Mutational analysis of a nanobody designed against a Roseibium isochorismatase hydrolase

The target is an isochorismatase hydrolase from Roseibium.

Target sequence: MFGHFENWARVALVALVLTLPLDVRADDLLVVVSEGRNLDENQVARVEKAVTAASTAWIAAFNSGDANSAARQYTEDAVMEAKPFGTFTGRAEIEGFWQNIIAMGFADVTYILPKLEIADETTGIISSGWRMNKAFGIITREVWRVQANGQALLVEDRFEILMNR

Starting nanobody, numbered sequentially: QVQLVESGGGLVQAGGSLRLSCAASGFISRDTIMAWYRQAPGKEREWVAAINSADGMIKYADSVKGRFTISRDNAKNTVYLQMNSLKPEDTAVYYCYVYDGGQYWGQGTQVTVSA

A model of the two together, with the target as the first chain:
Amino acid sequence: MFGHFENWARVALVALVLTLPLDVRADDLLVVVSEGRNLDENQVARVEKAVTAASTAWIAAFNSGDANSAARQYTEDAVMEAKPFGTFTGRAEIEGFWQNIIAMGFADVTYILPKLEIADETTGIISSGWRMNKAFGIITREVWRVQANGQALLVEDRFEILMNR
Amino acid sequence: QVQLVESGGGLVQAGGSLRLSCAASGFISRDTIMAWYRQAPGKEREWVAAINSADGMIKYADSVKGRFTISRDNAKNTVYLQMNSLKPEDTAVYYCYVYDGGQYWGQGTQVTVSA
């Protein structure tokens, strides 16, 4: 039974895992560097830290029912493909989507086996399973870009919602 | 690395049944997502049925609900799709999918439902 806390926020606790309670642990974040990239440790760490913080902020915003704060994790011109609902372009459309999802009663998102691929010195790509109270699904790619101010923002978000109709 | 091998496809008359199997090799995490997708000629690949192994939640696309059943045999690392009351509209290549810290696809198995 998975927990309701972000796995990467709990990495140190996971290191003690053999005796952990059964109830609620998010999976550890798997971090890889894209094949053929020549990035030093500081470049990798900077992208990982920025993306992890931003992904955590999105999850916290959604789990607080705050579609506005969730949408602020995207760039102004981000593209989100949310199967089966369609494609949403720009922060305003993306906010509207998350507000509708929250209004439909979806809540309590947890990522399942998230992987962060460090694609270059400013780009991290997350793939993951995910679950909520009423559905689960696949994040096929979240493309996070570290901005000039050091904050990572989503530029592309592709996921599929697997729900009964 | 996980490898997925589908089997059980073939030609069947409308109203008939088929059972697809997808055997996963290699290590599979306890808390994976396993699914069946299909792709008809000229159409996008679409989700059909899925199981979240962490809590046992199962979901079906509307087009197959009540006719198809997904199940998993954890001891064999195998996921099944029982397809009953097949219709010509179910004709497609069926793909096994596993999310386990990465995305894994089988090569697909053809299902053809004749009138």

All structures and binding effects described here come from computational prediction, not measurement.

The first candidate carries Q103->H in CDR3, and its predicted affinity exceeds that of the starting nanobody. Like glutamine, histidine packs against target T140 and hydrogen-bonds to its backbone, but it also reaches target S127. The polar ring probably adds contact without sacrificing the bond. This candidate becomes the parent.

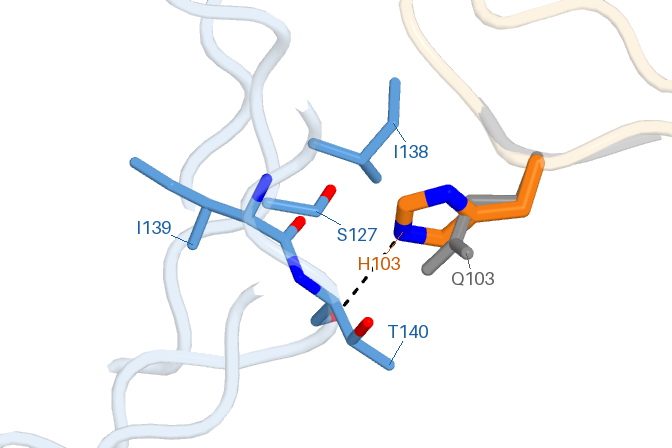
Q103->H near target S127 and T140, with the old side chain in gray, the new one in orange and target residues in blue. The close-ups each come from a single predicted structure, whose polar contacts are dashed; only those that persist from model to model count as bonds in the text.

Relative to the parent, H103->L weakens the predicted association. Leucine still touches target T140 but loses the hydrogen bond and the S127 contact, suggesting that a purely hydrophobic side chain suits this polar spot poorly. The parent keeps H103.

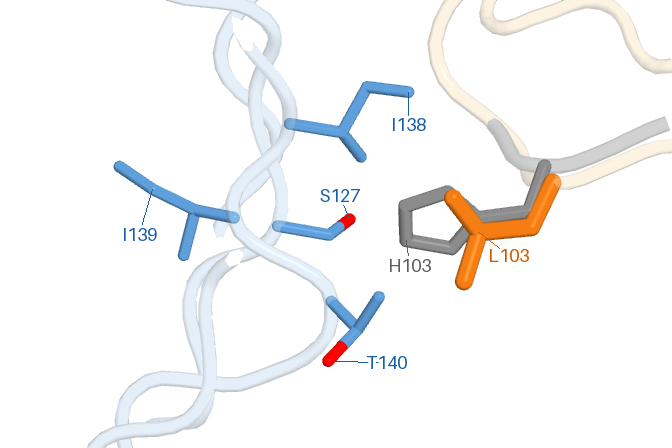
H103->L beside target S127, I138, I139 and T140.

Our model suggests that D31->I in CDR1, together with Y99->F in CDR3, severely hinders recognition. Either residue at position 31 only grazes target I112 and L113. Phenylalanine preserves the tyrosine's packing but, lacking a hydroxyl, loses its hydrogen bonds to the backbone of target L113, S127 and S128. That loss may contribute, although the two mutations cannot be separated here. Neither is retained.

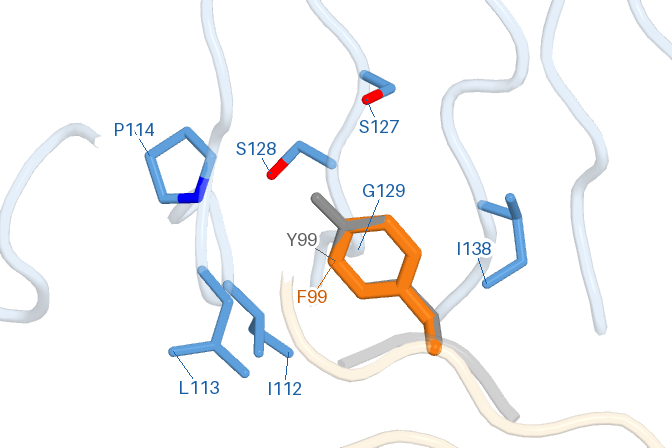
Y99->F among target L113, S127, S128, G129 and I138.

The predicted affinity conferred by Y99->N trails that of the parent. Asparagine makes one backbone hydrogen bond, to target G129, in place of tyrosine's three, and gives up the ring's packing. New interactions elsewhere, including a salt bridge from nanobody E44 to target K83, apparently do not compensate. Y99 stays.

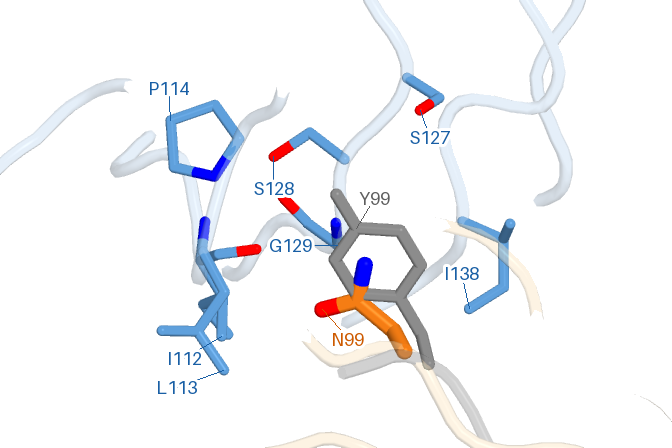
Y99->N facing target L113, S127, S128 and G129.

Combining A54->E and M57->S in CDR2 strengthens the modelled association. Whereas alanine had no stable contact, glutamate packs on target I112 and R131 and pairs with the arginine's positive charge. Serine gives up methionine's packing on target K134, A135 and F136, only brushing the last. Nanobody D62 also gains a salt bridge to target R165. The benefit cannot be assigned to either mutation alone, and both pass into the new parent.

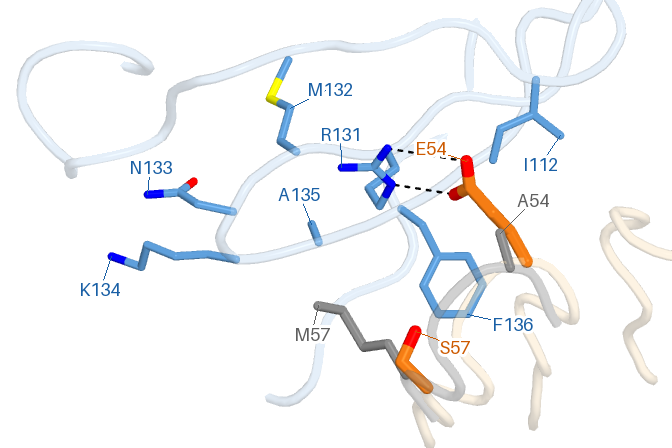
A54->E and M57->S near target I112, R131, K134, A135 and F136.

The model suggests that E54->I with Y99->F greatly impairs recognition. Isoleucine keeps the contact with target I112 but loses both packing and charge pairing with R131, while phenylalanine again packs without hydrogen bonding. Polar interactions thus disappear at two sites at once, and their shares of the decline are unknown. The parent is unchanged.

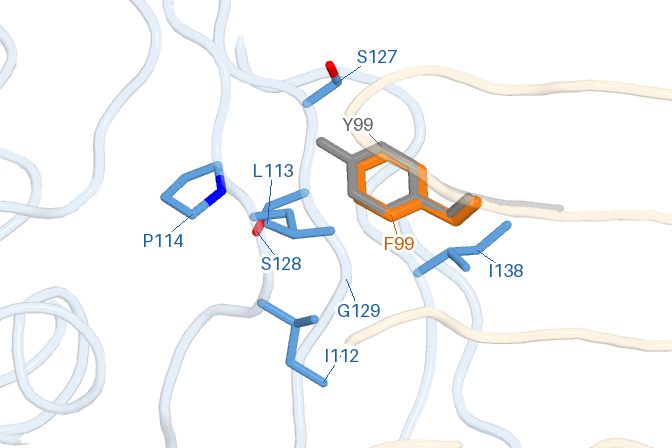
Y99->F beside target L113, S127, S128 and G129.

The affinity computed for the reversion H103->Q falls below that of the parent. Glutamine keeps the hydrogen bond to target T140 but not the S127 contact, and the salt bridge from nanobody D62 to target R165 lapses. This agrees with the first candidate, and H103 remains.

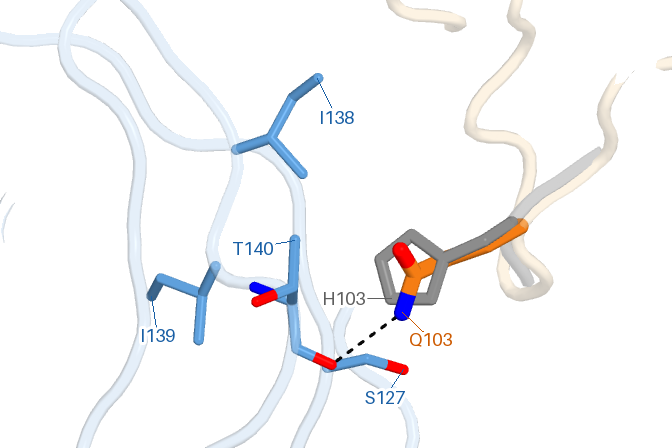
H103->Q near target S127 and T140.

Relative to the parent, E54->G leaves the predicted association essentially unaltered. Glycine loses the glutamate's packing and its salt bridge to target R131, but nanobody D31 now pairs with that arginine, and several other contacts come and go. The glutamate therefore seems dispensable, perhaps because another acid can stand in. With no gain, the parent keeps E54.

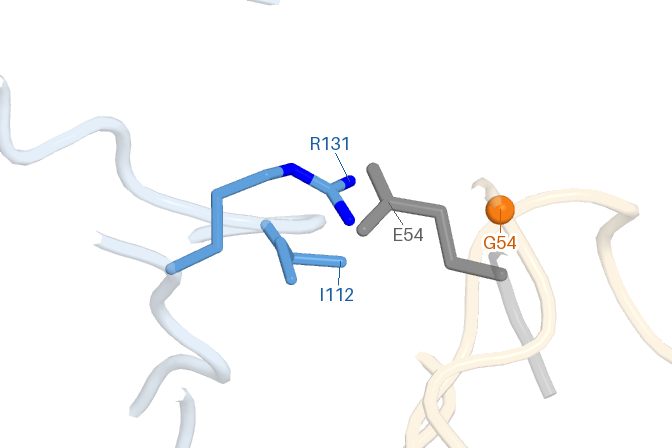
E54->G next to target I112 and R131.

Our model suggests that H103->F hinders recognition. Phenylalanine packs on target S127, I138 and T140, more widely than histidine, but forms no hydrogen bond. Of the four residues examined here, only histidine combines the S127 contact with the T140 bond, which may explain its advantage. It is retained.

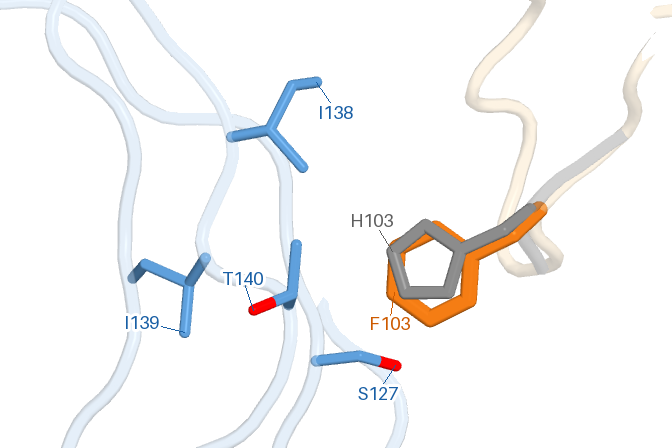
H103->F near target S127, I138 and T140, with the old binder laid onto the new pose.

The predicted affinity conferred by G101->D in CDR3 roughly equals that of the parent. The hydrogen bond to target K115 uses the nanobody's backbone and survives the substitution. Aspartate adds contacts with target L30 and L113, but a charged group probably gains little against leucines. The mutation is not adopted.

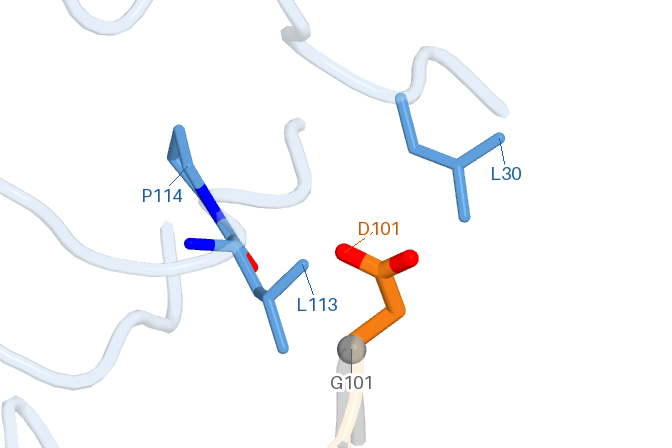
G101->D beside target L30, L113 and P114.

Pairing I51->M in CDR2 with Y99->F makes little difference to the modelled association. Methionine, like isoleucine, scarcely reaches target F136. Phenylalanine loses the three hydrogen bonds but keeps the ring's packing and adds target I138, while nanobody A50 and S57 gain packing on target L162 and F136, respectively. The hydroxyl is thus not always required, so the earlier large declines cannot be blamed on Y99->F alone. The parent stands.

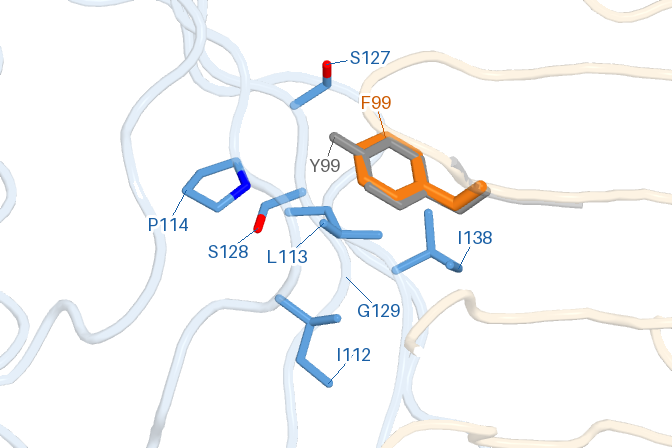
Y99->F against target L113, S127, S128, G129 and I138.

According to the model, N52->F in CDR2 impairs recognition. Asparagine packs only on target F136, whereas phenylalanine also covers I112 and R131. Nanobody E54 loses its packing on those same two residues, and W47 loses target M163. The bulky ring may displace its neighbours more than it adds to the interface. N52 is kept.

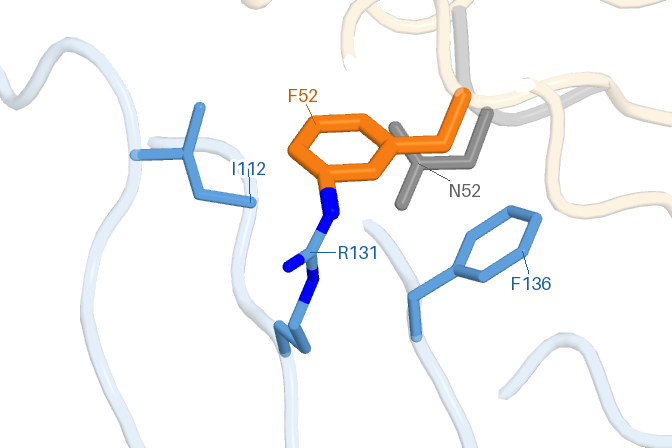
N52->F among target I112, R131 and F136.

The affinity expected with Y99->I trails that of the parent. Isoleucine packs on target S128 and G129 but loses L113, S127 and all three hydrogen bonds, and nanobody G101 loses its bond to target K115. A branched aliphatic side chain seems unable to span the surface that a flat ring covers. Y99 is retained.

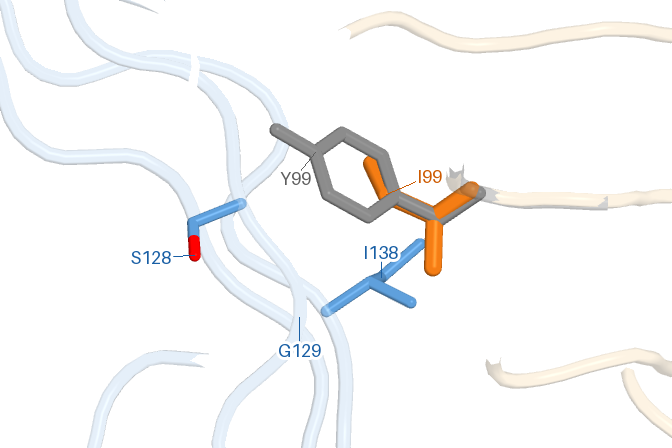
Y99->I near target S128, G129 and I138, with the old binder laid onto the new pose.

Relative to the parent, T32->Y in CDR1 with I51->P sharply weakens the predicted association. Neither position makes much contact before or after, yet the pose shifts, and nanobody N52, E54 and K59 lose packing on target F136, I112 and L162, respectively. Proline may distort the start of CDR2, or the larger tyrosine may disturb CDR1. Both are discarded.

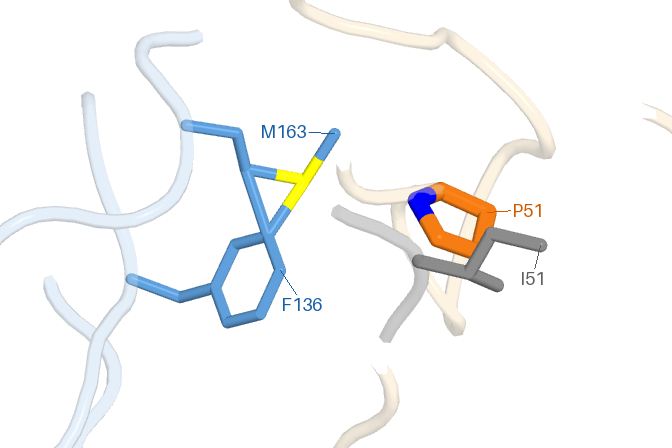
I51->P with target F136 and M163.

Our model suggests that Y99->D strongly hinders recognition. The nanobody adopts a different pose, in which aspartate forms salt bridges with target R131 and R165, away from the tyrosine's site. A short, charged side chain is probably ill suited to that uncharged patch, and the new ion pairs do not make up for leaving it. The parent is unchanged.

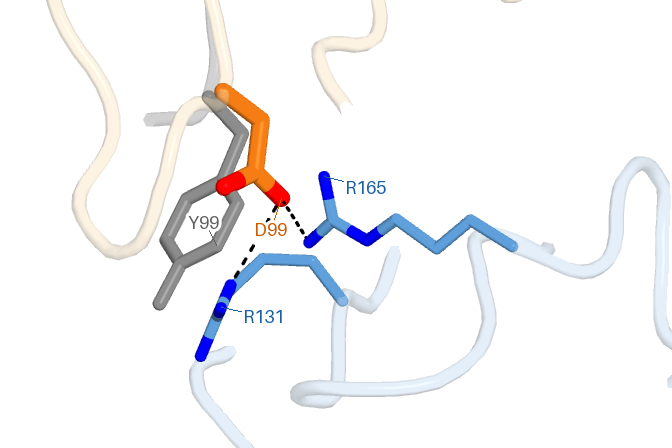
Y99->D with target R131 and R165, the old binder laid onto the new pose.

The predicted affinity with D100->E in CDR3 is lower than that of the parent. Both acids make only glancing contact with target L113, so local contacts do not explain the result. The salt bridge from nanobody D62 to target R165 disappears, but it also does so in some neutral candidates. D100 stays.

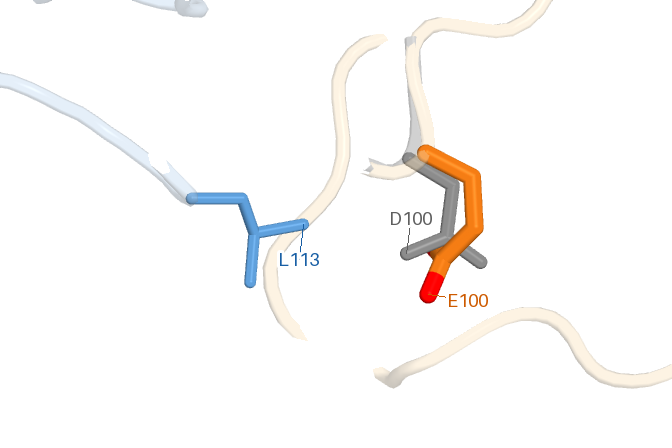
D100->E beside target L113.

Together, N52->E and Y99->Q weaken the modelled association. Glutamate keeps the packing on target F136, adds I112 and forms a salt bridge with R131. Glutamine hydrogen-bonds to the backbone of target L113 and G129 but packs only on S128 and G129, and nanobody G101 loses its bond to target K115. The decline fits the other losses of the ring at position 99, although N52->E may contribute. Neither is carried forward.

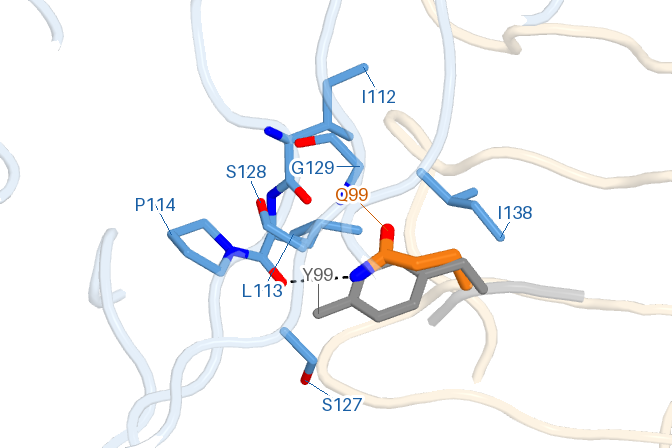
Y99->Q facing target L113, S127, S128 and G129.

The best design overall carries A54->E, M57->S and Q103->H. It is predicted to bind far better than the starting nanobody, with a confidently modelled interface.

Final sequence: QVQLVESGGGLVQAGGSLRLSCAASGFISRDTIMAWYRQAPGKEREWVAAINSEDGSIKYADSVKGRFTISRDNAKNTVYLQMNSLKPEDTAVYYCYVYDGGHYWGQGTQVTVSA

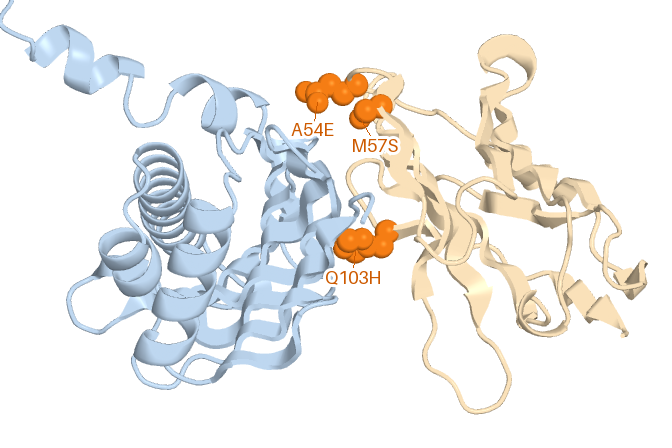
The final complex, with the target in pale blue, the nanobody in pale orange and the mutated side chains as orange spheres.

For this target, the predictions favor an aromatic ring at nanobody position 99, lying across target L113 and S127 to G129. Tyrosine, which also bonds to the backbone there, is the safest choice, and phenylalanine is tolerated in only one of three combinations. At position 103 they favor histidine, which both touches target S127 and hydrogen-bonds to T140. In CDR2 they favor E54 with S57, although glycine at 54 does about as well when nanobody D31 pairs with target R131.

The rest of the modelled interface relies largely on positions that were not varied. Nanobody I33, A50, N52, K59 and Y97 cover the hydrophobic patch of target F136 and I138, and W47 and K59 pack on target L162 and M163. Nanobody Y37, Y60, D62 and G101 make polar contacts with target E160, N164, R165 and K115, respectively.

The predictions disfavor non-aromatic residues at 99, especially aspartate, as well as purely hydrophobic residues at 103, phenylalanine at 52, glutamate at 100 and the combination of Y32 with P51. Extra contacts or salt bridges bring no predicted benefit in themselves when they come at the cost of existing packing and backbone hydrogen bonds.